A protein surface that mixes positive charges with exposed nonpolar groups poses a double problem: a binder must cover the nonpolar parts closely while compensating any charge that it strips of water. The site considered here, on kinase-associated lipoprotein B from Mammaliicoccus, was of this kind, with lysine and arginine lying among proline, leucine and phenylalanine. The binder was a nanobody. All structures and binding changes were computed, reflecting a predictive model's assessment of each interface rather than any measurement.

Target sequence, possibly one domain of the protein: MLYQFPHKTGQYVVEIIDEKGEEKLIQVLAVLKHPRQGDIHNPNEVENVFFHERKALSKYEKRYTSPQFLKEYTLELPDYISSLKSALNELEDKMSKRDNAYSKEALKCIQQLKLDYERQYKTNF

Starting nanobody: QVQLVESGGGSVQAGGSLRLSCAASGSKFWILRMGWFRQAPGKEREGVAALNWLEGKTYYADSVKGRFTVSLDNAKNTVYLQMNSLKPEDTALYYCAADEYYGAGHLSAELYDYWGQGTQVTVSA

Modelled complex:
């Protein structure tokens, strides 16, 4: 059974692989929405914050979560790398259409992420 | 494409009530936060009320606390704004907005990615 799982402004397709008490142990299978860049506690700010690159969760990365953060996913499971490329491109497109200091910093992070992902997965982004 | 459709606007005399609805459709993401915003002519858009589906928490501008109530119908993917004890100062174009969840800034319009076209509320003295 596949589920949608939101995590730190990203969204993922996951499966439950174990249970511990009331929590579910999930693992990541695909990326639906790439995390936004920068500080999630000070969203859309660049001043007086450390502006972070934020990678998507990796394939098979595992986390415990409460069931309330899991929604059944009934669509086809995409390939992880293809889904990561698509999700990052969608974020890039969104940021490219904005004209502010935040979007400029986010685009710099996205360009660096492409290089990091190319190194990690040995394919073009 | 996410679509947000507002309804329920209209004209009412001071002290009256209106109920706004906002139906969401077309998202491949799990929409986890919805908010109501308003803009009167010549004024900045301001947050009115918001609801986070995961936490079940609601947020209100001070100017509407105790008069307005936001609620959801999960079965219909619809958020409502019940507006009681309306004042002429509440006259504005009311917008529904949606987002994939941020940890802060629930009434900050710049954080919401999807917007409806708005519904007019007019309150006569």

Residues were numbered sequentially along each chain, not by an antibody scheme. In the starting model, the binder's CDR1 loop lay against target residues including Q4, P6, Q11 and F69, and CDR2 also reached F69. CDR3 paired acidic side chains with the target's K33 and K94 and rested on its P43 and N44.

## Variant 1: Y102W

Y102W enlarged a CDR3 aromatic residue that had only grazed the target's T9. For this substitution, predicted binding held about steady, and the starting design was retained. The tryptophan lay against target H7 and K8, and binder D113 gained packing with target K94, but these added contacts brought no evident advantage.

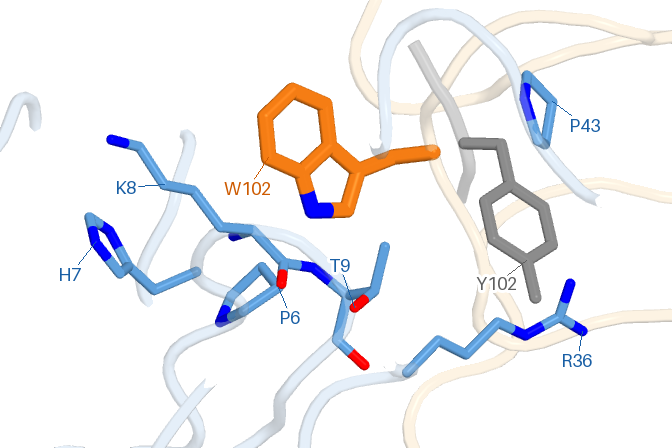
Y102W near target H7, K8 and T9, with the old side chain in gray, the new one in orange and target residues in blue. The close-ups each come from a single predicted structure, whose polar contacts are dashed; the text follows the consensus of the predictions, so the two can differ.

## Variant 2: D113G

D113G removed the CDR3 carboxylate that formed salt bridges with target K33 and K94. In the modelled complex, this was an affinity-reducing change. The binder could no longer be placed reliably. Glycine offers no charge and loosens the backbone, and either effect could have unsettled this end of the loop.

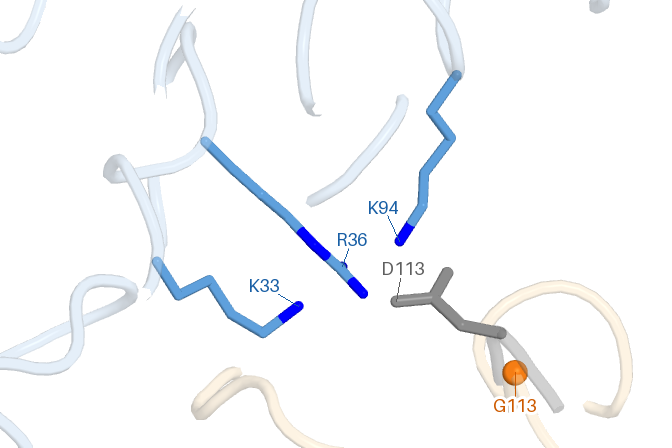
D113G beside target K33, R36 and K94.

## Variant 3: K28W

K28W replaced a CDR1 lysine that made a backbone hydrogen bond with target Q4. The tryptophan form was predicted to perform worse than the best design so far. Its position on the target was uncertain. A backbone bond does not require lysine, so the original contact did not explain the loss.

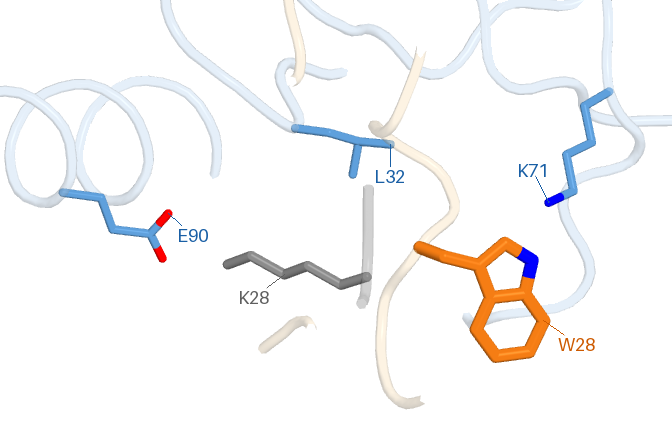
K28W laid onto the earlier design's pose, with target L32, K71 and E90.

## Variant 4: F29Y, L32E, L54R, E100R

F29Y added a hydroxyl to a ring lying against target L32 and K33, while L32E and L54R put charges in place of binder leucines touching target P6 and F69, respectively. E100R reversed the charge that paired with target K33. Computed binding was greatly diminished in this mutant, and no dependable arrangement emerged. Charges against nonpolar residues and an arginine facing lysine were both plausible causes, though their effects could not be separated.

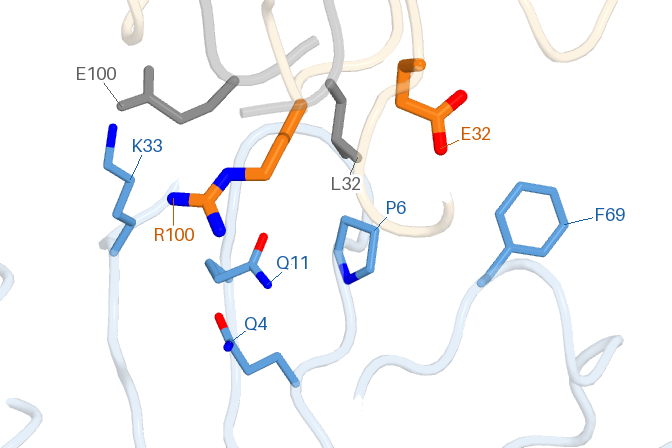
E100R and L32E among target Q4, P6, Q11, K33 and F69.

## Variant 5: L32F

L32F exchanged the CDR1 leucine resting on target P6 for a larger, aromatic residue. Following this substitution, the complex was predicted to be less stable. Its geometry was unresolved, but the result suggested that nonpolar character was insufficient here and that the rigid ring fitted poorly.

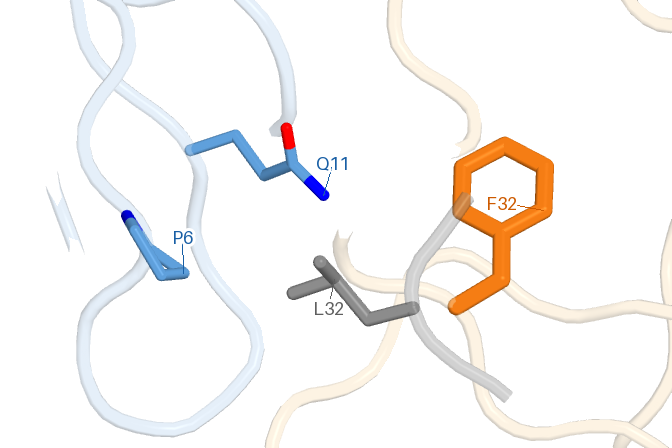
Binder substitution L32F beside target P6 and Q11.

## Variant 6: L32S

L32S put a small, polar residue in place of the same leucine over target P6. Applied to this binder, it was predicted to be detrimental to binding, and the model settled on no clear placement. Serine probably left the proline poorly covered. Together with the phenylalanine result, this pointed to a need for leucine's particular size and shape.

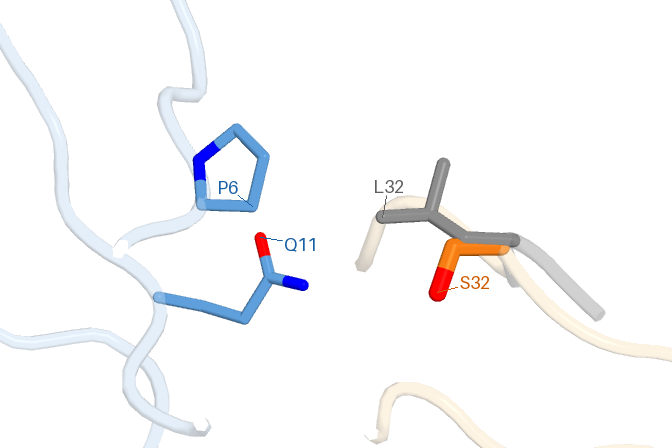
Binder substitution L32S beside target P6 and Q11.

## Variant 7: W30F, E100D, A104S

W30F reduced the CDR1 ring that contacted target Q4, P6, F69, L70 and K71. In CDR3, E100D shortened the acid paired with target K33, and A104S added a hydroxyl where alanine had brushed target H41 and P43. For this combination, predicted binding was higher, and it became the best design so far.

Binder F30 gave up target L70 but preserved the other contacts, including a backbone hydrogen bond to Q11. Binder D100 kept the salt bridge and added its own backbone bond to target Q11, while S104 only skimmed target I40 and H41. The more compact residues may have seated the loops better, although no single substitution could be credited.

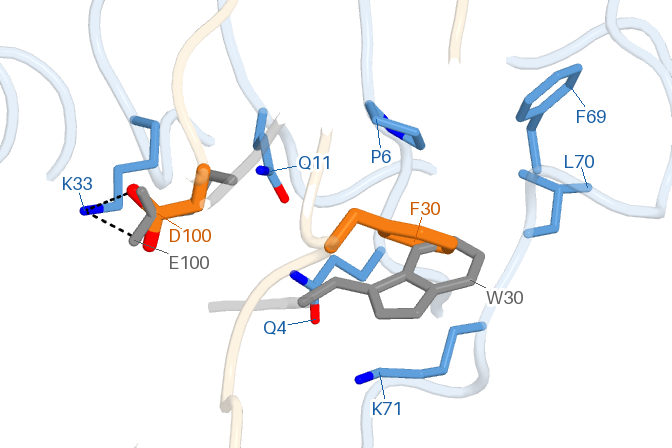
W30F and E100D with target Q4, P6, Q11, K33, F69, L70 and K71.

## Variant 8: D100G

D100G removed the newly introduced aspartate, which paired with target K33 and made a backbone bond to Q11. This was computed to be a strongly affinity-reducing change, leaving no well-defined complex. Loss of the charge pair was a likely cause, perhaps compounded by glycine's flexibility at a point where the backbone itself engaged the target.

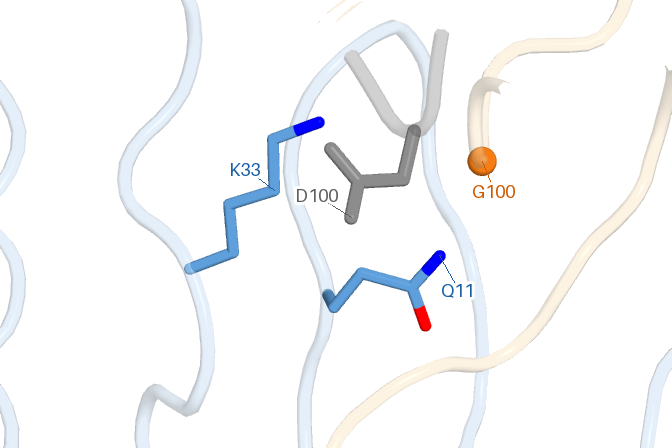
D100G next to target Q11 and K33.

## Variant 9: F30L, L32V, G105S, L107V

F30L removed the ring lying against target Q4, P6, F69 and K71, and L32V shortened the nearby leucine on P6. G105S and L107V altered CDR3 residues without persistent target contacts. This form was predicted to perform far worse than the best design so far, and its contacts could not be assigned. Trimming both side chains around target P6 may have hollowed out the packing, though the CDR3 changes could also have contributed.

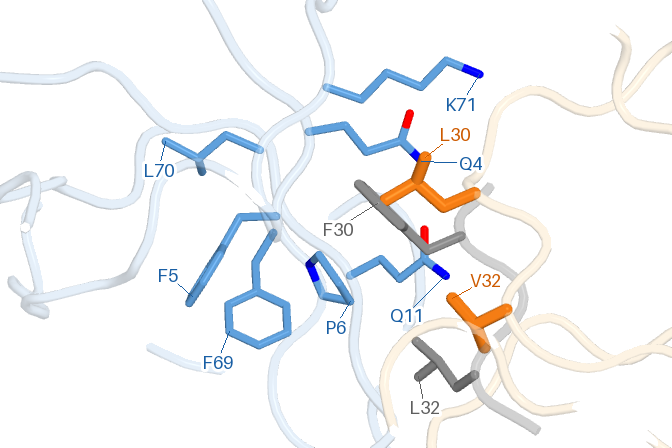
F30L and L32V against the target surface around Q4, P6, F69 and K71.

## Variant 10: L32H

L32H introduced an imidazole ring where the binder's leucine met target P6. Modelled binding was sharply diminished, with no trustworthy orientation for the nanobody. Histidine is both flat and polar, so it may have combined the drawbacks of phenylalanine and serine.

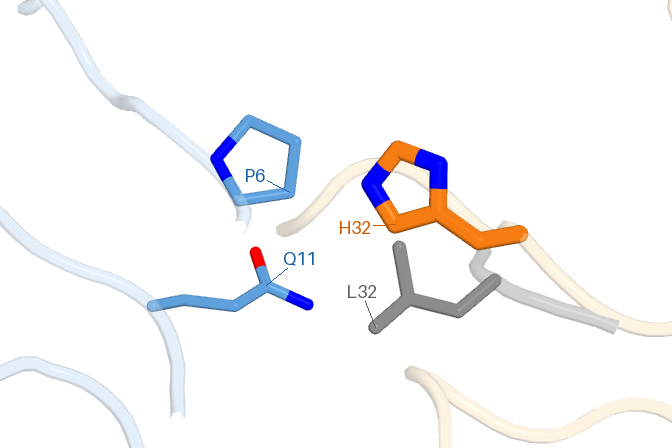
Binder substitution L32H laid onto the earlier design's pose, with target P6 and Q11.

## Variant 11: G103S

G103S gave a side chain to a CDR3 glycine that had no lasting contact with the target. Following this substitution, the complex was predicted to be more stable, and the variant became the best design so far. The serine formed a hydrogen bond with target D39. Elsewhere, binder L54 gained packing against target H7, and binder D113 a salt bridge with target R36. The benefit probably came from the new bond, a less flexible loop, or both.

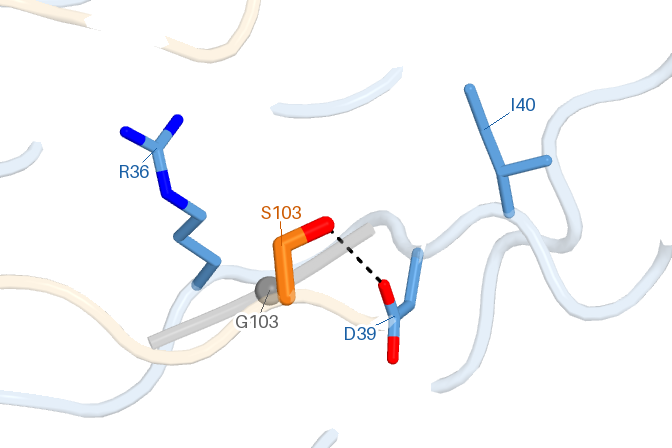
G103S near target R36, D39 and I40.

## Variant 12: F29L, F30I, L107M

F29L and F30I made two CDR1 aromatics aliphatic; the first had touched target K33, and the second Q4, P6, F69 and K71. L107M changed a residue in glancing contact with target E45. Together they were predicted to be highly detrimental to binding.

The nanobody shifted on the target. Its L29 contacted target L32 and K33, but I30 did not reach target F69. Binder W53, L54 and Y101 lost their packing with target F69, H7 and L91, respectively. New contacts with target T9 and P43 apparently could not offset the poorer coverage around F69.

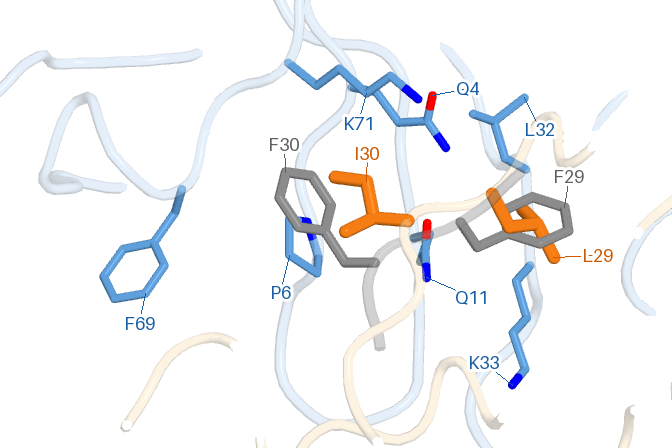
F30I and F29L with target Q4, P6, L32, K33, F69 and K71.

## Variant 13: S27N, F29E, S103R, D113S

In CDR1, S27N altered a residue just within reach of target K71, and F29E replaced the ring against target K33. In CDR3, S103R replaced the serine bonded to target D39, and D113S removed salt bridges to target R36, K94 and R98. For this set, expected binding was much lower, and the binding geometry was undetermined. Removing an acid from CDR3 while adding an arginine plausibly made that loop a poor partner for the basic surface, although the lost ring may also have mattered.

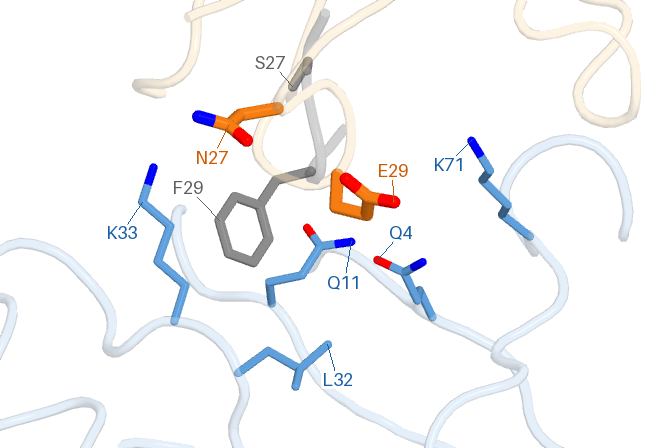
F29E and S27N near target Q4, Q11, L32, K33 and K71.

## Variant 14: M34L, W53V, Y101E, E110T

M34L changed a CDR1 residue with no consistent target contact, and W53V shrank a CDR2 residue lying on target F69. In CDR3, Y101E replaced a ring set against target K33, R36, L91 and K94, while E110T replaced an acid that made a backbone bond to target R98. The combination was predicted to enhance affinity and was carried forward as the best design so far.

Binder E101 retained packing with target K33 and R36 and formed salt bridges with R36 and K94. Binder T110 bonded to target N44 through both backbone and side chain, whereas V53 scarcely reached target F69 and L34 remained uninvolved. Binder Y102 and S103 settled against target I40, although other binder residues lost bonds to target R36 and D39. An acid among basic residues and a hydroxyl beside an amide offered reasonable explanations, but neither was tested alone.

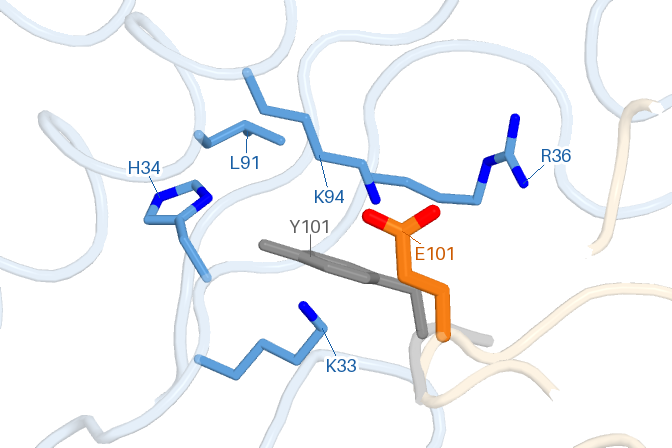
Y101E among target K33, H34, R36, L91 and K94.

## Variant 15: F30I, L32F, S104T

F30I removed the ring spanning target Q4, P6, F69 and K71, while L32F introduced one at the adjoining contact with P6. S104T added a methyl group to a serine that by now bonded to the backbone of target I40 and touched H41. This form was expected to perform far worse than the best design so far, and it could not be positioned with certainty. The result agreed with the earlier penalty for L32F alone, suggesting that a ring at binder position 32 could not stand in for one at 30.

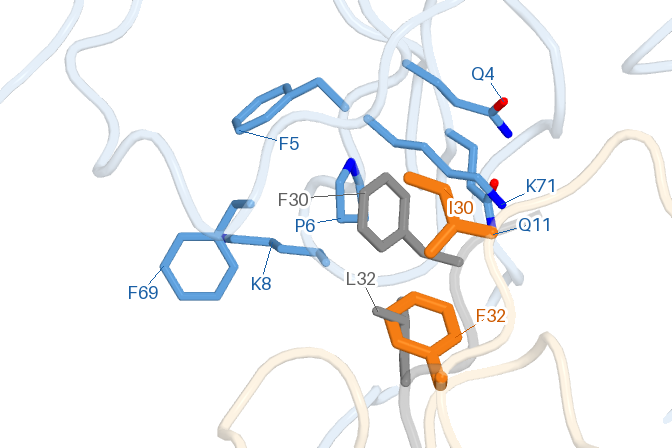
F30I and L32F near target Q4, P6, Q11, F69 and K71.

## Variant 16: F30Q

F30Q substituted a polar amide for the ring that contacted target Q4, P6, F69 and K71. Predicted binding was severely diminished. Glutamine kept the backbone bond to target Q11 but none of the packing, and binder F29, L54 and Y102 lost contact with target Q11, H7 and I40, respectively. A new salt bridge between binder E101 and target K33 did not compensate. The ring thus appeared to support the fit of all three loops.

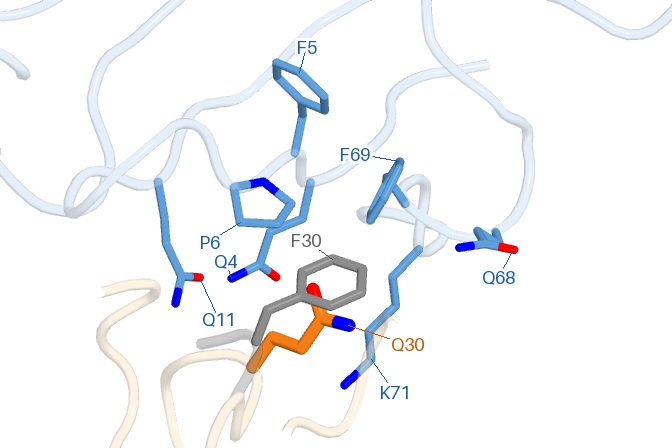
F30Q with target Q4, P6, Q11, Q68, F69 and K71.

## Variant 17: F29Y, D100L, S103P, T110V

F29Y added a hydroxyl to the ring against target Q11, L32 and K33. D100L, S103P and T110V made nonpolar the binder residues that had, respectively, paired with target K33, touched I40 and P43, and bonded to N44. Following these substitutions, the modelled complex was much less stable.

Binder Y29 kept its neighbours, but L100 lacked the salt bridge, P103 had no sustained contact, and V110 lost the hydrogen bonds. Packing by binder F30 and L54 also receded. The loss of polar pairing was a likely contributor, and proline may have distorted the loop.

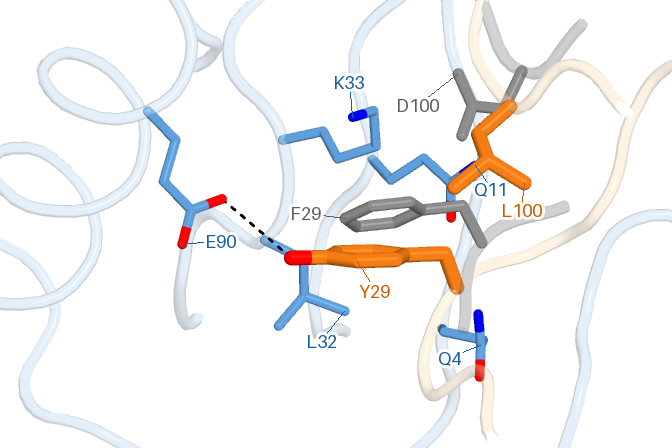
F29Y and D100L beside target Q4, Q11, L32, K33 and E90.

## Variant 18: Y102V, S103R, S104F, L111I

Y102V shortened a CDR3 residue touching target K8 and I40, and L111I moved the branch point of one touching P43 and N44. S103R and S104F enlarged the serines that lay along target I40, H41 and P43. Applied together, they were predicted to be very detrimental to binding, and no credible placement was found. Bulky side chains may have prevented the close approach needed for hydrogen bonding to the backbone of target I40, but the individual effects were unresolved.

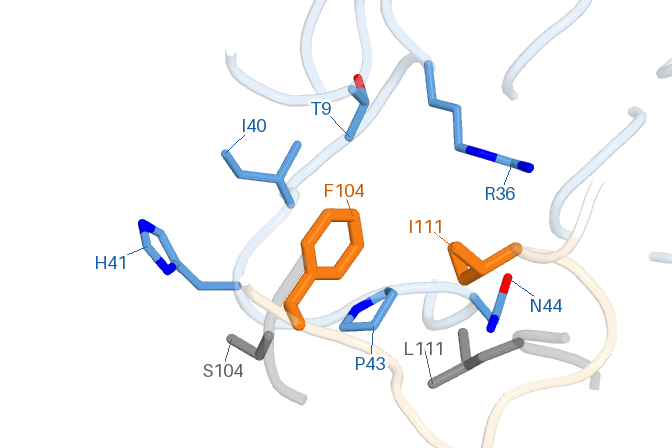
S104F and L111I near target I40, H41, P43 and N44.

## The resulting design and the preferences of the site

The best design overall was variant 14, which was predicted to bind far better than the starting nanobody, with a confidently modelled interface. It carried W30F, M34L, W53V, E100D, Y101E, G103S, A104S and E110T.

Final sequence: QVQLVESGGGSVQAGGSLRLSCAASGSKFFILRLGWFRQAPGKEREGVAALNVLEGKTYYADSVKGRFTVSLDNAKNTVYLQMNSLKPEDTALYYCAADDEYSSGHLSATLYDYWGQGTQVTVSA

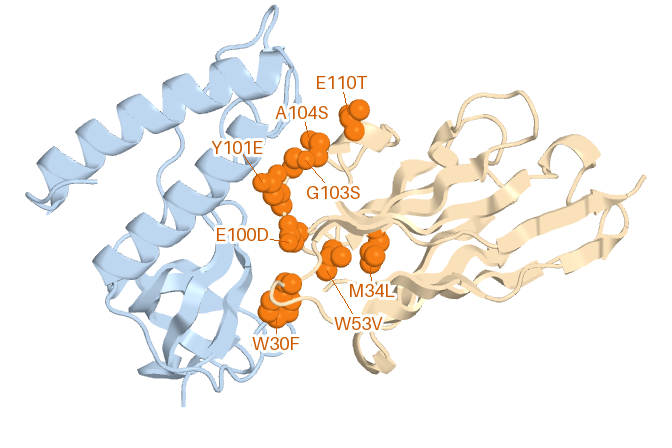
The whole final complex, with the target in pale blue, the binder in pale orange and side chains that differ from the start as orange spheres.

The predictions favored closely fitted nonpolar side chains around the target's P6 and F69. The clearest preferences were for an aromatic ring at binder position 30 and leucine at 32, accompanied by F29 and L54. Against the target's basic K33, R36, K94 and R98, they favored acids at binder positions 100, 101 and 113, with single substitutions supporting 100 and 113 directly. Along the target loop from D39 to N44, they favored small hydroxyl-bearing residues at binder positions 103, 104 and 110, of which only S103 was introduced alone.

The predictions argued against replacing the binder's L32, making position 30 polar, removing the acids at 100 or 113, or placing tryptophan at 28. Less directly, the combined variants disfavored aliphatic residues at 30 and bulky ones at 103 and 104. The preferred binder covered the nonpolar patch, met the basic residues with carboxylates, and stayed compact enough to hydrogen-bond with the target's loop.